# Nanobody substitutions against a UPF0033 domain-containing protein

The target was a UPF0033 domain-containing protein from Gammaproteobacteria.

Target sequence: MAERILDASGLRCPMPLLKTKLELSSMLPGEELEVIATDAGSARDIPAFLKLSKHQLVSSTEADGCFRFVIKCGG

Starting nanobody, numbered sequentially rather than by an antibody scheme: QLQLVESGGGLVQAGGSMRLSCAASGSISGYLTGWHRQAPGKQRELVAAIYDGDIYYDDSVKGRFTISRDNTKNTVYLQMNSLKVEDTAVYYCARHHYYYPSYDYWGQGTQVTVSS

Predicted complex (target, then binder):
Amino acid sequence: MAERILDASGLRCPMPLLKTKLELSSMLPGEELEVIATDAGSARDIPAFLKLSKHQLVSSTEADGCFRFVIKCGG
Amino acid sequence: QLQLVESGGGLVQAGGSMRLSCAASGSISGYLTGWHRQAPGKQRELVAAIYDGDIYYDDSVKGRFTISRDNTKNTVYLQMNSLKVEDTAVYYCARHHYYYPSYDYWGQGTQVTVSS
């Protein structure tokens, strides 16, 4: 259940990833963020970033060039 | 180790203009560089960013603020026009690492105060 939604649609690399990192840095552990992106590079890079972080990718979906990530903040 | 030094802040009346500068001790060309601001009691927010010619502005500042870069001087600027009281904040320059926020470089901040 995402408490916040970050709409990064229409933004090109690296803006969706930067905004995701900044938003997560302001969140408490256990809070969820939904990120919406349309940039294909960002759809690759956001999961890659999460694998290197304390945050957890809860779900990842794609439809018609729109990518949605639900992320659980890990501190 | 990159150092960033902001300058140009101060007191200005609403409707006025101000230009901030961020001098870097090394190359900023090809890196994501941005201006952030933090108002009292609020979280720091991204105001504007520049990456390899692409520019981003927060909706609250579009049409009023202009980010620019001088690669020969390793300097990033923020021209702020039509200032409002809500623009009052400490403004920070940052060069962002692509993945690791712990490797971002931040300036010390410069205070911008907009009085009515």

All structures and binding outcomes here were predicted by a model, and none was measured in an experiment.

## L32Q + Y56Q

Predicted binding was weaker with L32Q + Y56Q than for the starting nanobody, which remained the working design. Binder L32 in CDR1 had rested against target P14 and L18. Binder Y56 in CDR2 had covered target L11, M15 and K19 and formed a hydrogen bond with K19. Glutamine offers less nonpolar surface than either residue, which may have suited this largely hydrophobic patch poorly. The model could not place the variant reliably, so its new contacts were unknown.

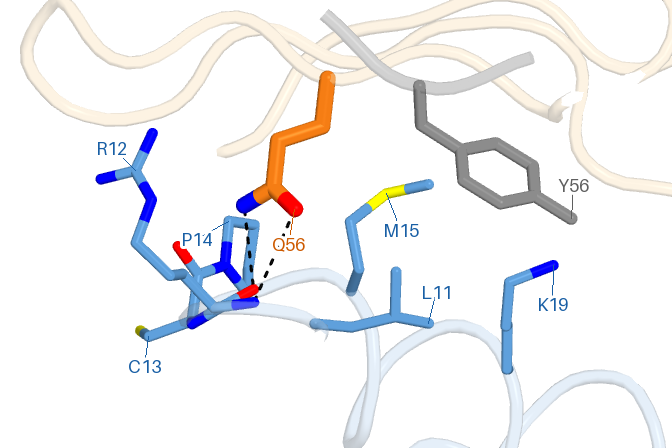
Y56Q near target L11, M15 and K19, with the old side chain in gray, the new one in orange and target residues in blue. These views use one predicted model apiece and draw its polar contacts as dashes; the discussion ignores those that don't recur across predictions.

## Y98E + P101A

The CDR3 variant Y98E + P101A was less likely to bind, by the model, and was dropped. Binder Y98 had lain against target C13, P14, L17 and D45, with a hydrogen bond to D45 and another from its backbone to target K21. Binder P101 had also touched K21. No dependable complex emerged. Replacing the ring with a negative charge beside D45 was a plausible cause, though losing proline could also have loosened the loop.

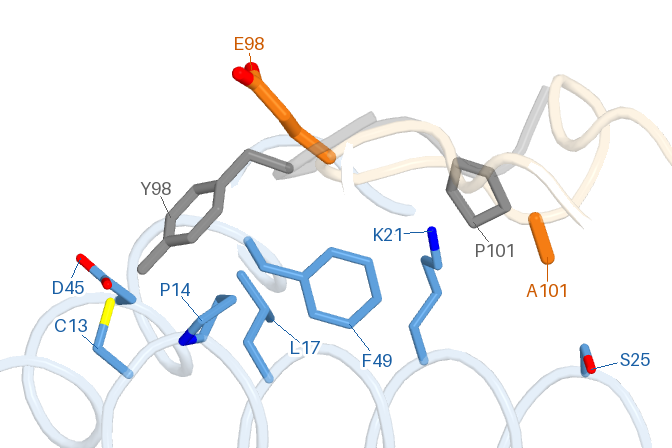
Y98E + P101A with target residues including P14, L17, K21 and D45.

## Y99E + P101Y

Y99E + P101Y was expected to hurt binding and was not kept. In CDR3, binder Y99 had contacted target L17, D45, A48 and F49, all in helices, and hydrogen-bonded to D45. Glutamate seemed a poor match for a site that combined nonpolar side chains with an acid. The variant's position on the target was uncertain, which left the role of the bulkier binder residue at 101 unresolved.

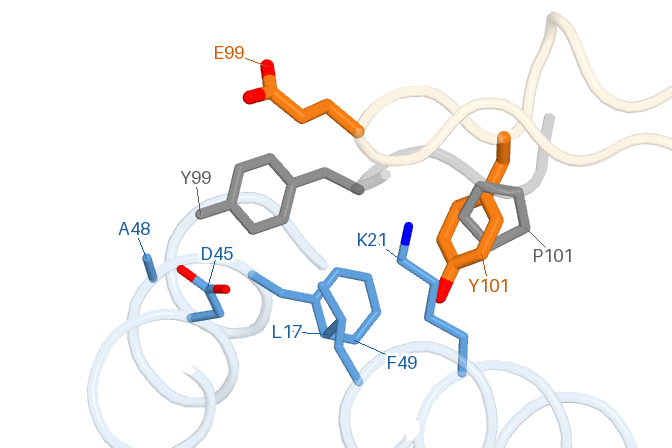
Y99E + P101Y beside target L17, K21, D45, A48 and F49.

## Y51F + Y99R

Combining Y51F + Y99R weakened predicted binding, and the working design stayed as it was. Binder Y51 in CDR2 had leaned on target P14, and phenylalanine retained its ring without the hydroxyl. Arginine at binder position 99 could in principle have paired with target D45, but the model found no convincing bound arrangement. Loss of the ring against target L17 and F49 may have mattered more, although neither substitution was tested alone.

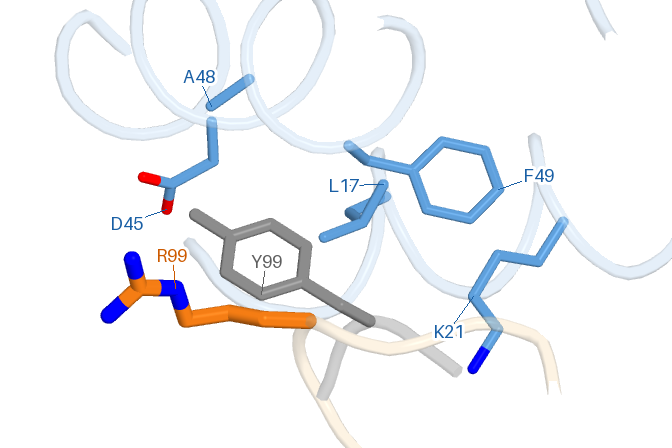
Y99R among target L17, K21, D45, A48 and F49.

## Y99E

On its own, Y99E made the nanobody less likely to bind in the model and was set aside. This substitution was therefore enough to leave the complex poorly defined without P101Y. The likely reasons were the loss of aromatic contact with target L17, A48 and F49, and the exchange of a hydrogen-bond donor for a charge that would repel target D45.

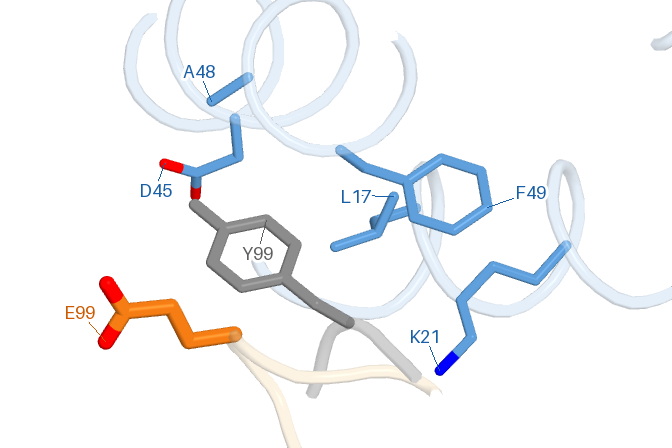
Y99E with target L17, K21, D45, A48 and F49.

## H97Y + S102G

Predicted binding was about the same with H97Y + S102G, so this CDR3 pair was not adopted. Binder residue 97 hydrogen-bonded to target K21 through its backbone, whether it was histidine or tyrosine. Binder S102 had made no consistent contact, whereas G102 formed a backbone hydrogen bond to K21, as did binder Y100. Binder P101 also gained contact with target L52 and S53.

In exchange, binder Y98 lost its backbone bond to K21, binder Y56 lost its packing against target K19, and framework Q43 lost its bond to the backbone of target S26. The gains and losses apparently offset each other.

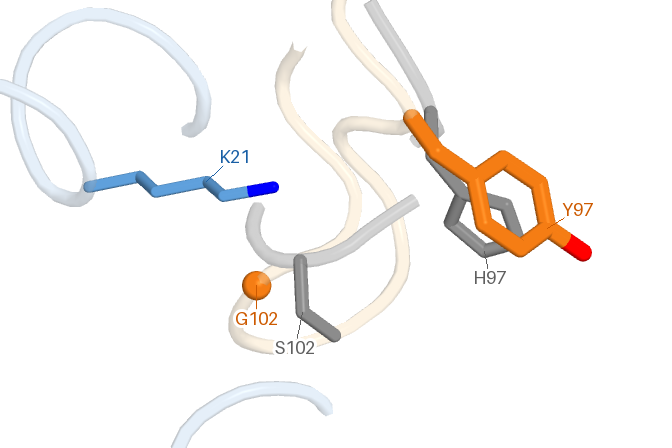
H97Y + S102G next to target K21.

## Y56K + Y99V

The model predicted weaker binding for Y56K + Y99V, and the variant was discarded. It removed the binder rings that had covered target L11, M15 and K19 in one area and target L17, A48 and F49 in another. No trustworthy structure showed what replaced those contacts. Valine is hydrophobic but may have been too short, while lysine would have brought a positive charge close to target K19.

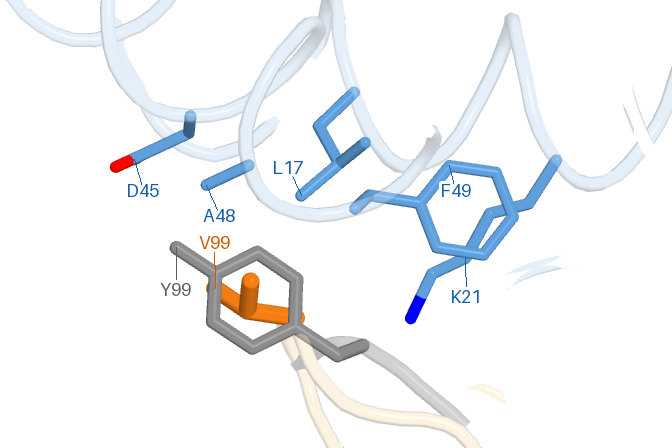
Y99V near target L17, K21, D45, A48 and F49.

## Y51V

Y51V alone was expected to hurt binding, so tyrosine stayed. Binder Y51 had made a seemingly modest contact with target P14, yet with valine the model no longer settled on a binding position. Aromatic rings often stack well against proline, and a short, branched side chain probably could not supply the same surface.

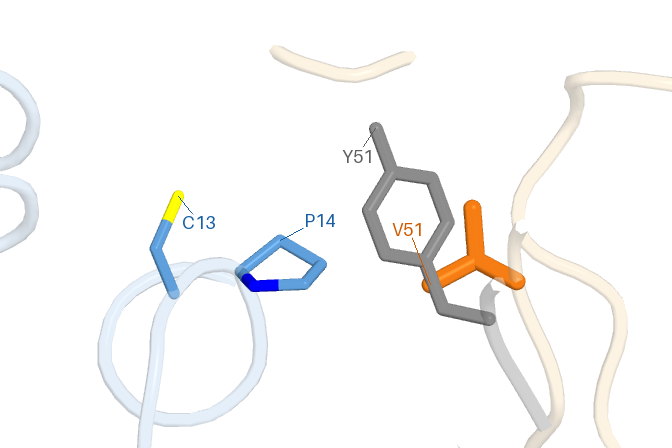
Y51V beside target C13 and P14.

## H97E

With H97E, the nanobody was less likely to bind, by the model, and the substitution was rejected. Binder H97 had bonded to target K21 through its backbone, which glutamate could also have done, and a negative charge near lysine might have seemed favorable. The predicted complex was nevertheless unreliable. The contacts did not explain this result.

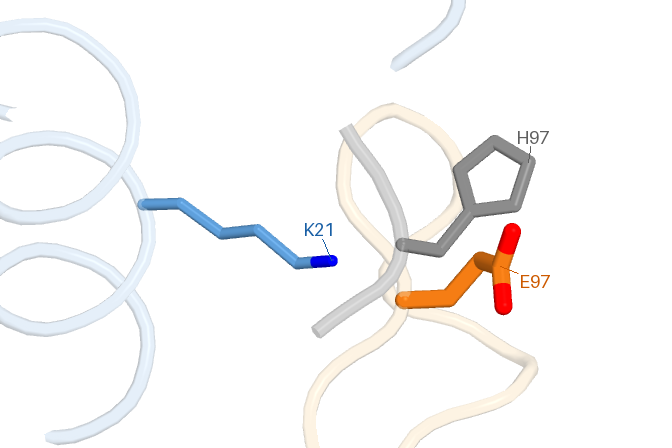
H97E alongside target K21.

## L32D + Y100K

L32D + Y100K gave weaker predicted binding and was not carried forward. Binder L32 had met target P14 and L18, and binder Y100 in CDR3 had met target L52. Both substitutions put charges where the partners had been nonpolar, and the variant could not be positioned with confidence. Burying aspartate at 32 would probably have been costly, but its effect could not be separated from that of the lysine.

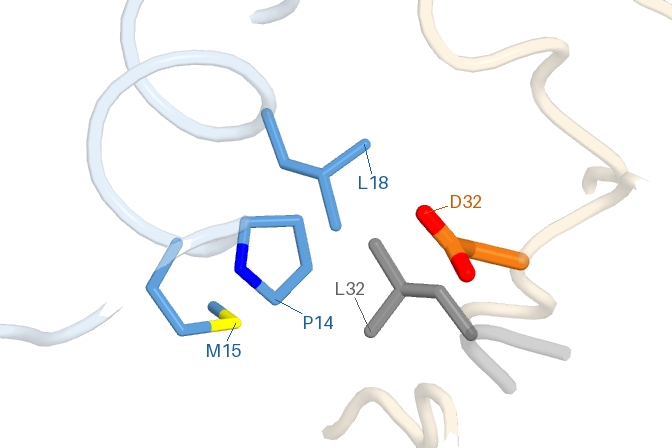
L32D near target P14, M15 and L18.

## Y56R

Y56R lowered the modelled likelihood of binding, leaving the starting sequence as the working design. The binder's tyrosine had combined nonpolar contact along target L11 and M15 with a hydrogen bond to target K19. Arginine lacks the aromatic ring and would tend to repel lysine. This offered a likely explanation, though the model gave no firm placement for the variant.

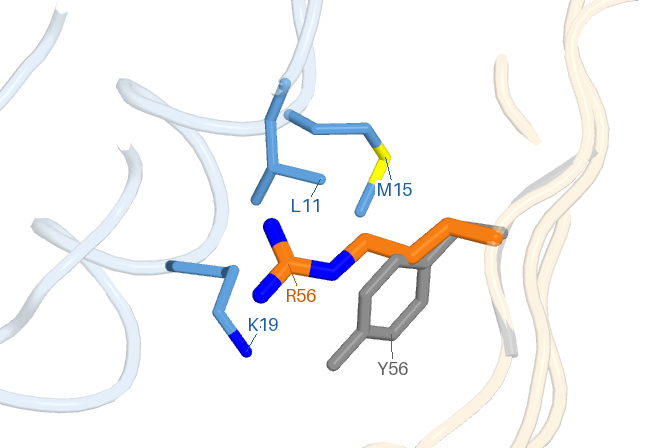
Y56R overlaid on the earlier design's pose, with target L11, M15 and K19.

## L32I

Predicted binding was stronger with L32I, and this variant became the working design. Binder I32 touched target P14 and L18, just as leucine had. Elsewhere, binder Q43 lost its bond to the backbone of target S26, and binder A49 lost contact with target M15. The contacts alone therefore did not explain the gain. Isoleucine remains hydrophobic but branches closer to the backbone, which may have improved the fit or steadied CDR1.

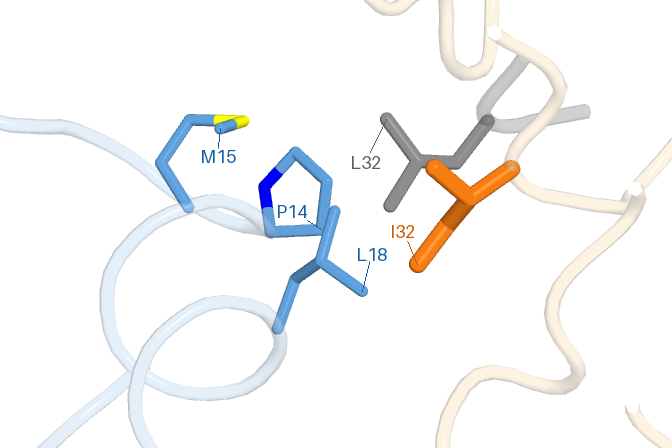
L32I with target P14, M15 and L18.

## I32R + Y98W

I32R + Y98W made predicted binding far weaker, and the working design kept I32 and Y98. Arginine introduced a long, charged side chain where the binder had met target P14 and L18. Tryptophan kept binder position 98 aromatic, but it was bulkier and lacked the hydroxyl suited to bonding with target D45. Either change could have disrupted the interface, and the complex was too uncertain to distinguish them.

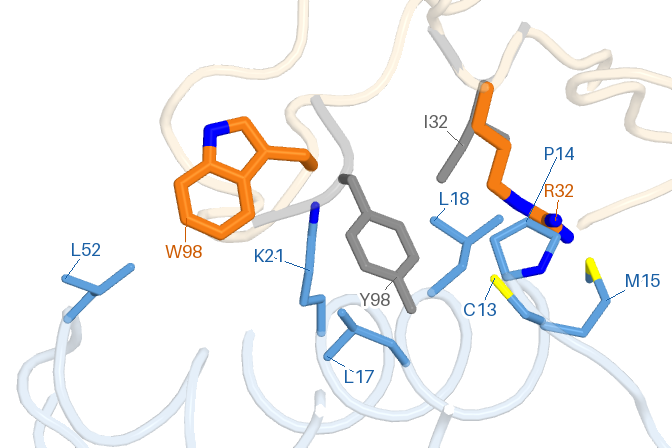
I32R + Y98W overlaid on the earlier design's pose, with target residues including C13, P14, L17, L18 and K21.

## D54N + H97D

D54N + H97D was expected to help binding, and both substitutions joined L32I in the working design. In CDR2, binder D54 had formed a salt bridge with target R12, whereas N54 hydrogen-bonded to the backbone of target C13. Binder D97 preserved the backbone bond to target K21.

The neutral amide may have suited the target's loop, and aspartate may have benefited from the nearby positive charge of K21. However, H97E had weakened predicted binding, so negative charge at 97 was not a sufficient explanation. Neither substitution could be credited separately.

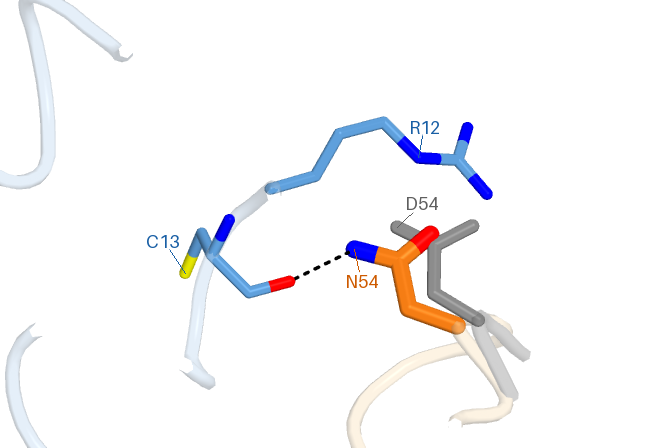
D54N beside target R12 and C13.

## Y99F + Y100D

The Y99F + Y100D variant was more likely to bind, by the model, and replaced the working design. Binder F99 retained contact with target L17, D45 and F49, but gave up the tyrosine's hydrogen bond to D45 and its contacts with target A48 and, in the preceding design, L52. Binder Y100 had also rested on L52, while D100 only grazed target K21.

The hydroxyl at 99 was thus dispensable in this combination. Attraction between D100 and K21, or a better-seated ring at 99, might have contributed, but the reduced contacts did not readily account for the improvement.

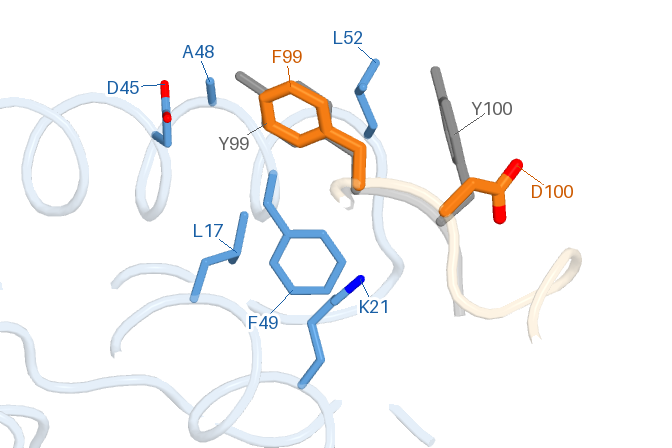
Y99F + Y100D among target L17, K21, D45, A48, F49 and L52.

## G53D + P101D

Adding G53D + P101D weakened predicted binding, and neither was retained. Binder position 53 in CDR2 had no persistent target contact before or after. Binder P101 had only brushed target K21 and F49, whereas D101 lay against F49. A carboxylate on that nonpolar ring may have been unfavorable, and replacing glycine and proline could also have altered the shapes of their loops.

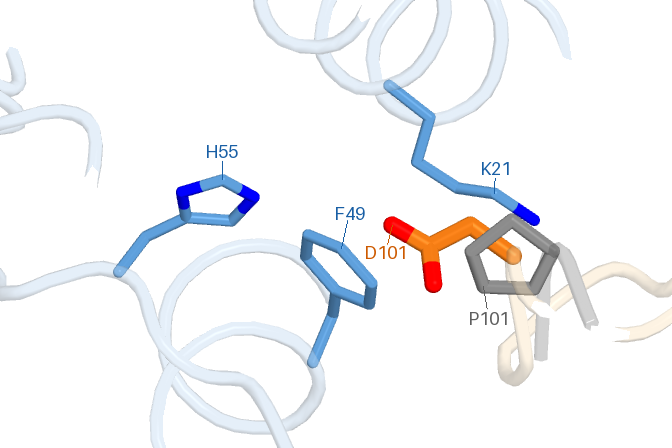
P101D near target K21, F49 and H55.

## L32I + D54N + H97D + Y99F + Y100D

The best design overall carried L32I + D54N + H97D + Y99F + Y100D. Its predicted binding was far stronger than that of the starting nanobody, although confidence in the modelled interface was only moderate.

Final sequence: QLQLVESGGGLVQAGGSMRLSCAASGSISGYITGWHRQAPGKQRELVAAIYDGNIYYDDSVKGRFTISRDNTKNTVYLQMNSLKVEDTAVYYCARHDYFDPSYDYWGQGTQVTVSS

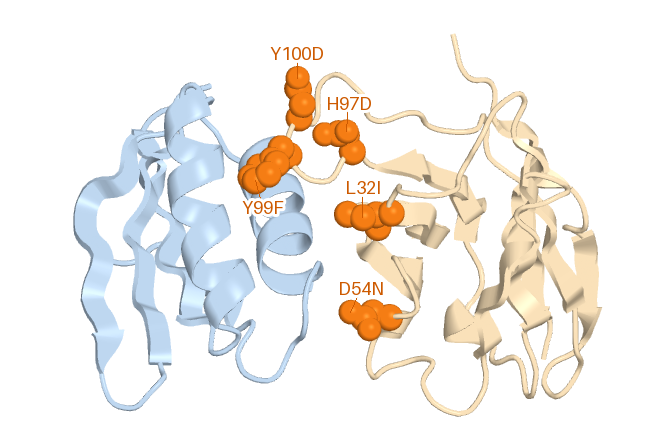
The whole final complex, with the target in pale blue, the binder in pale orange and side chains that differ from the start as orange spheres.

## What the predictions favored

The predictions favored hydrophobic and aromatic coverage of the target's helices and adjoining loop. On the binder, that meant isoleucine at 32 against target P14 and L18, tyrosine at 51 against C13 and P14, and tyrosine at 56 across L11, M15 and K19. In CDR3, Y98 spanned target C13, P14 and L17 while bonding to D45, and a ring at 99 covered target L17 and F49, with phenylalanine sufficient. Binder H36 and L46 against target L22, and binder H96 against target L18, also contributed contacts but were never varied.

Polar contacts ran from binder N54 to the backbone of target C13, from binder Y56 to target K19, and from the binder backbone at 97 and 98 to target K21. N54 and D97 were favored as a pair, as were F99 and D100.

The clearest binder changes to avoid were those that hurt predicted binding alone: Y51V, Y56R, H97E and Y99E. Paired variants also argued, less directly, against polar or charged residues at 32 and against replacing Y98 or P101. Acidic side chains were accommodated as aspartates at 97 and 100 near target K21, but every variant that put a charge at binder position 32, 56, 98 or 99 was predicted to bind more weakly.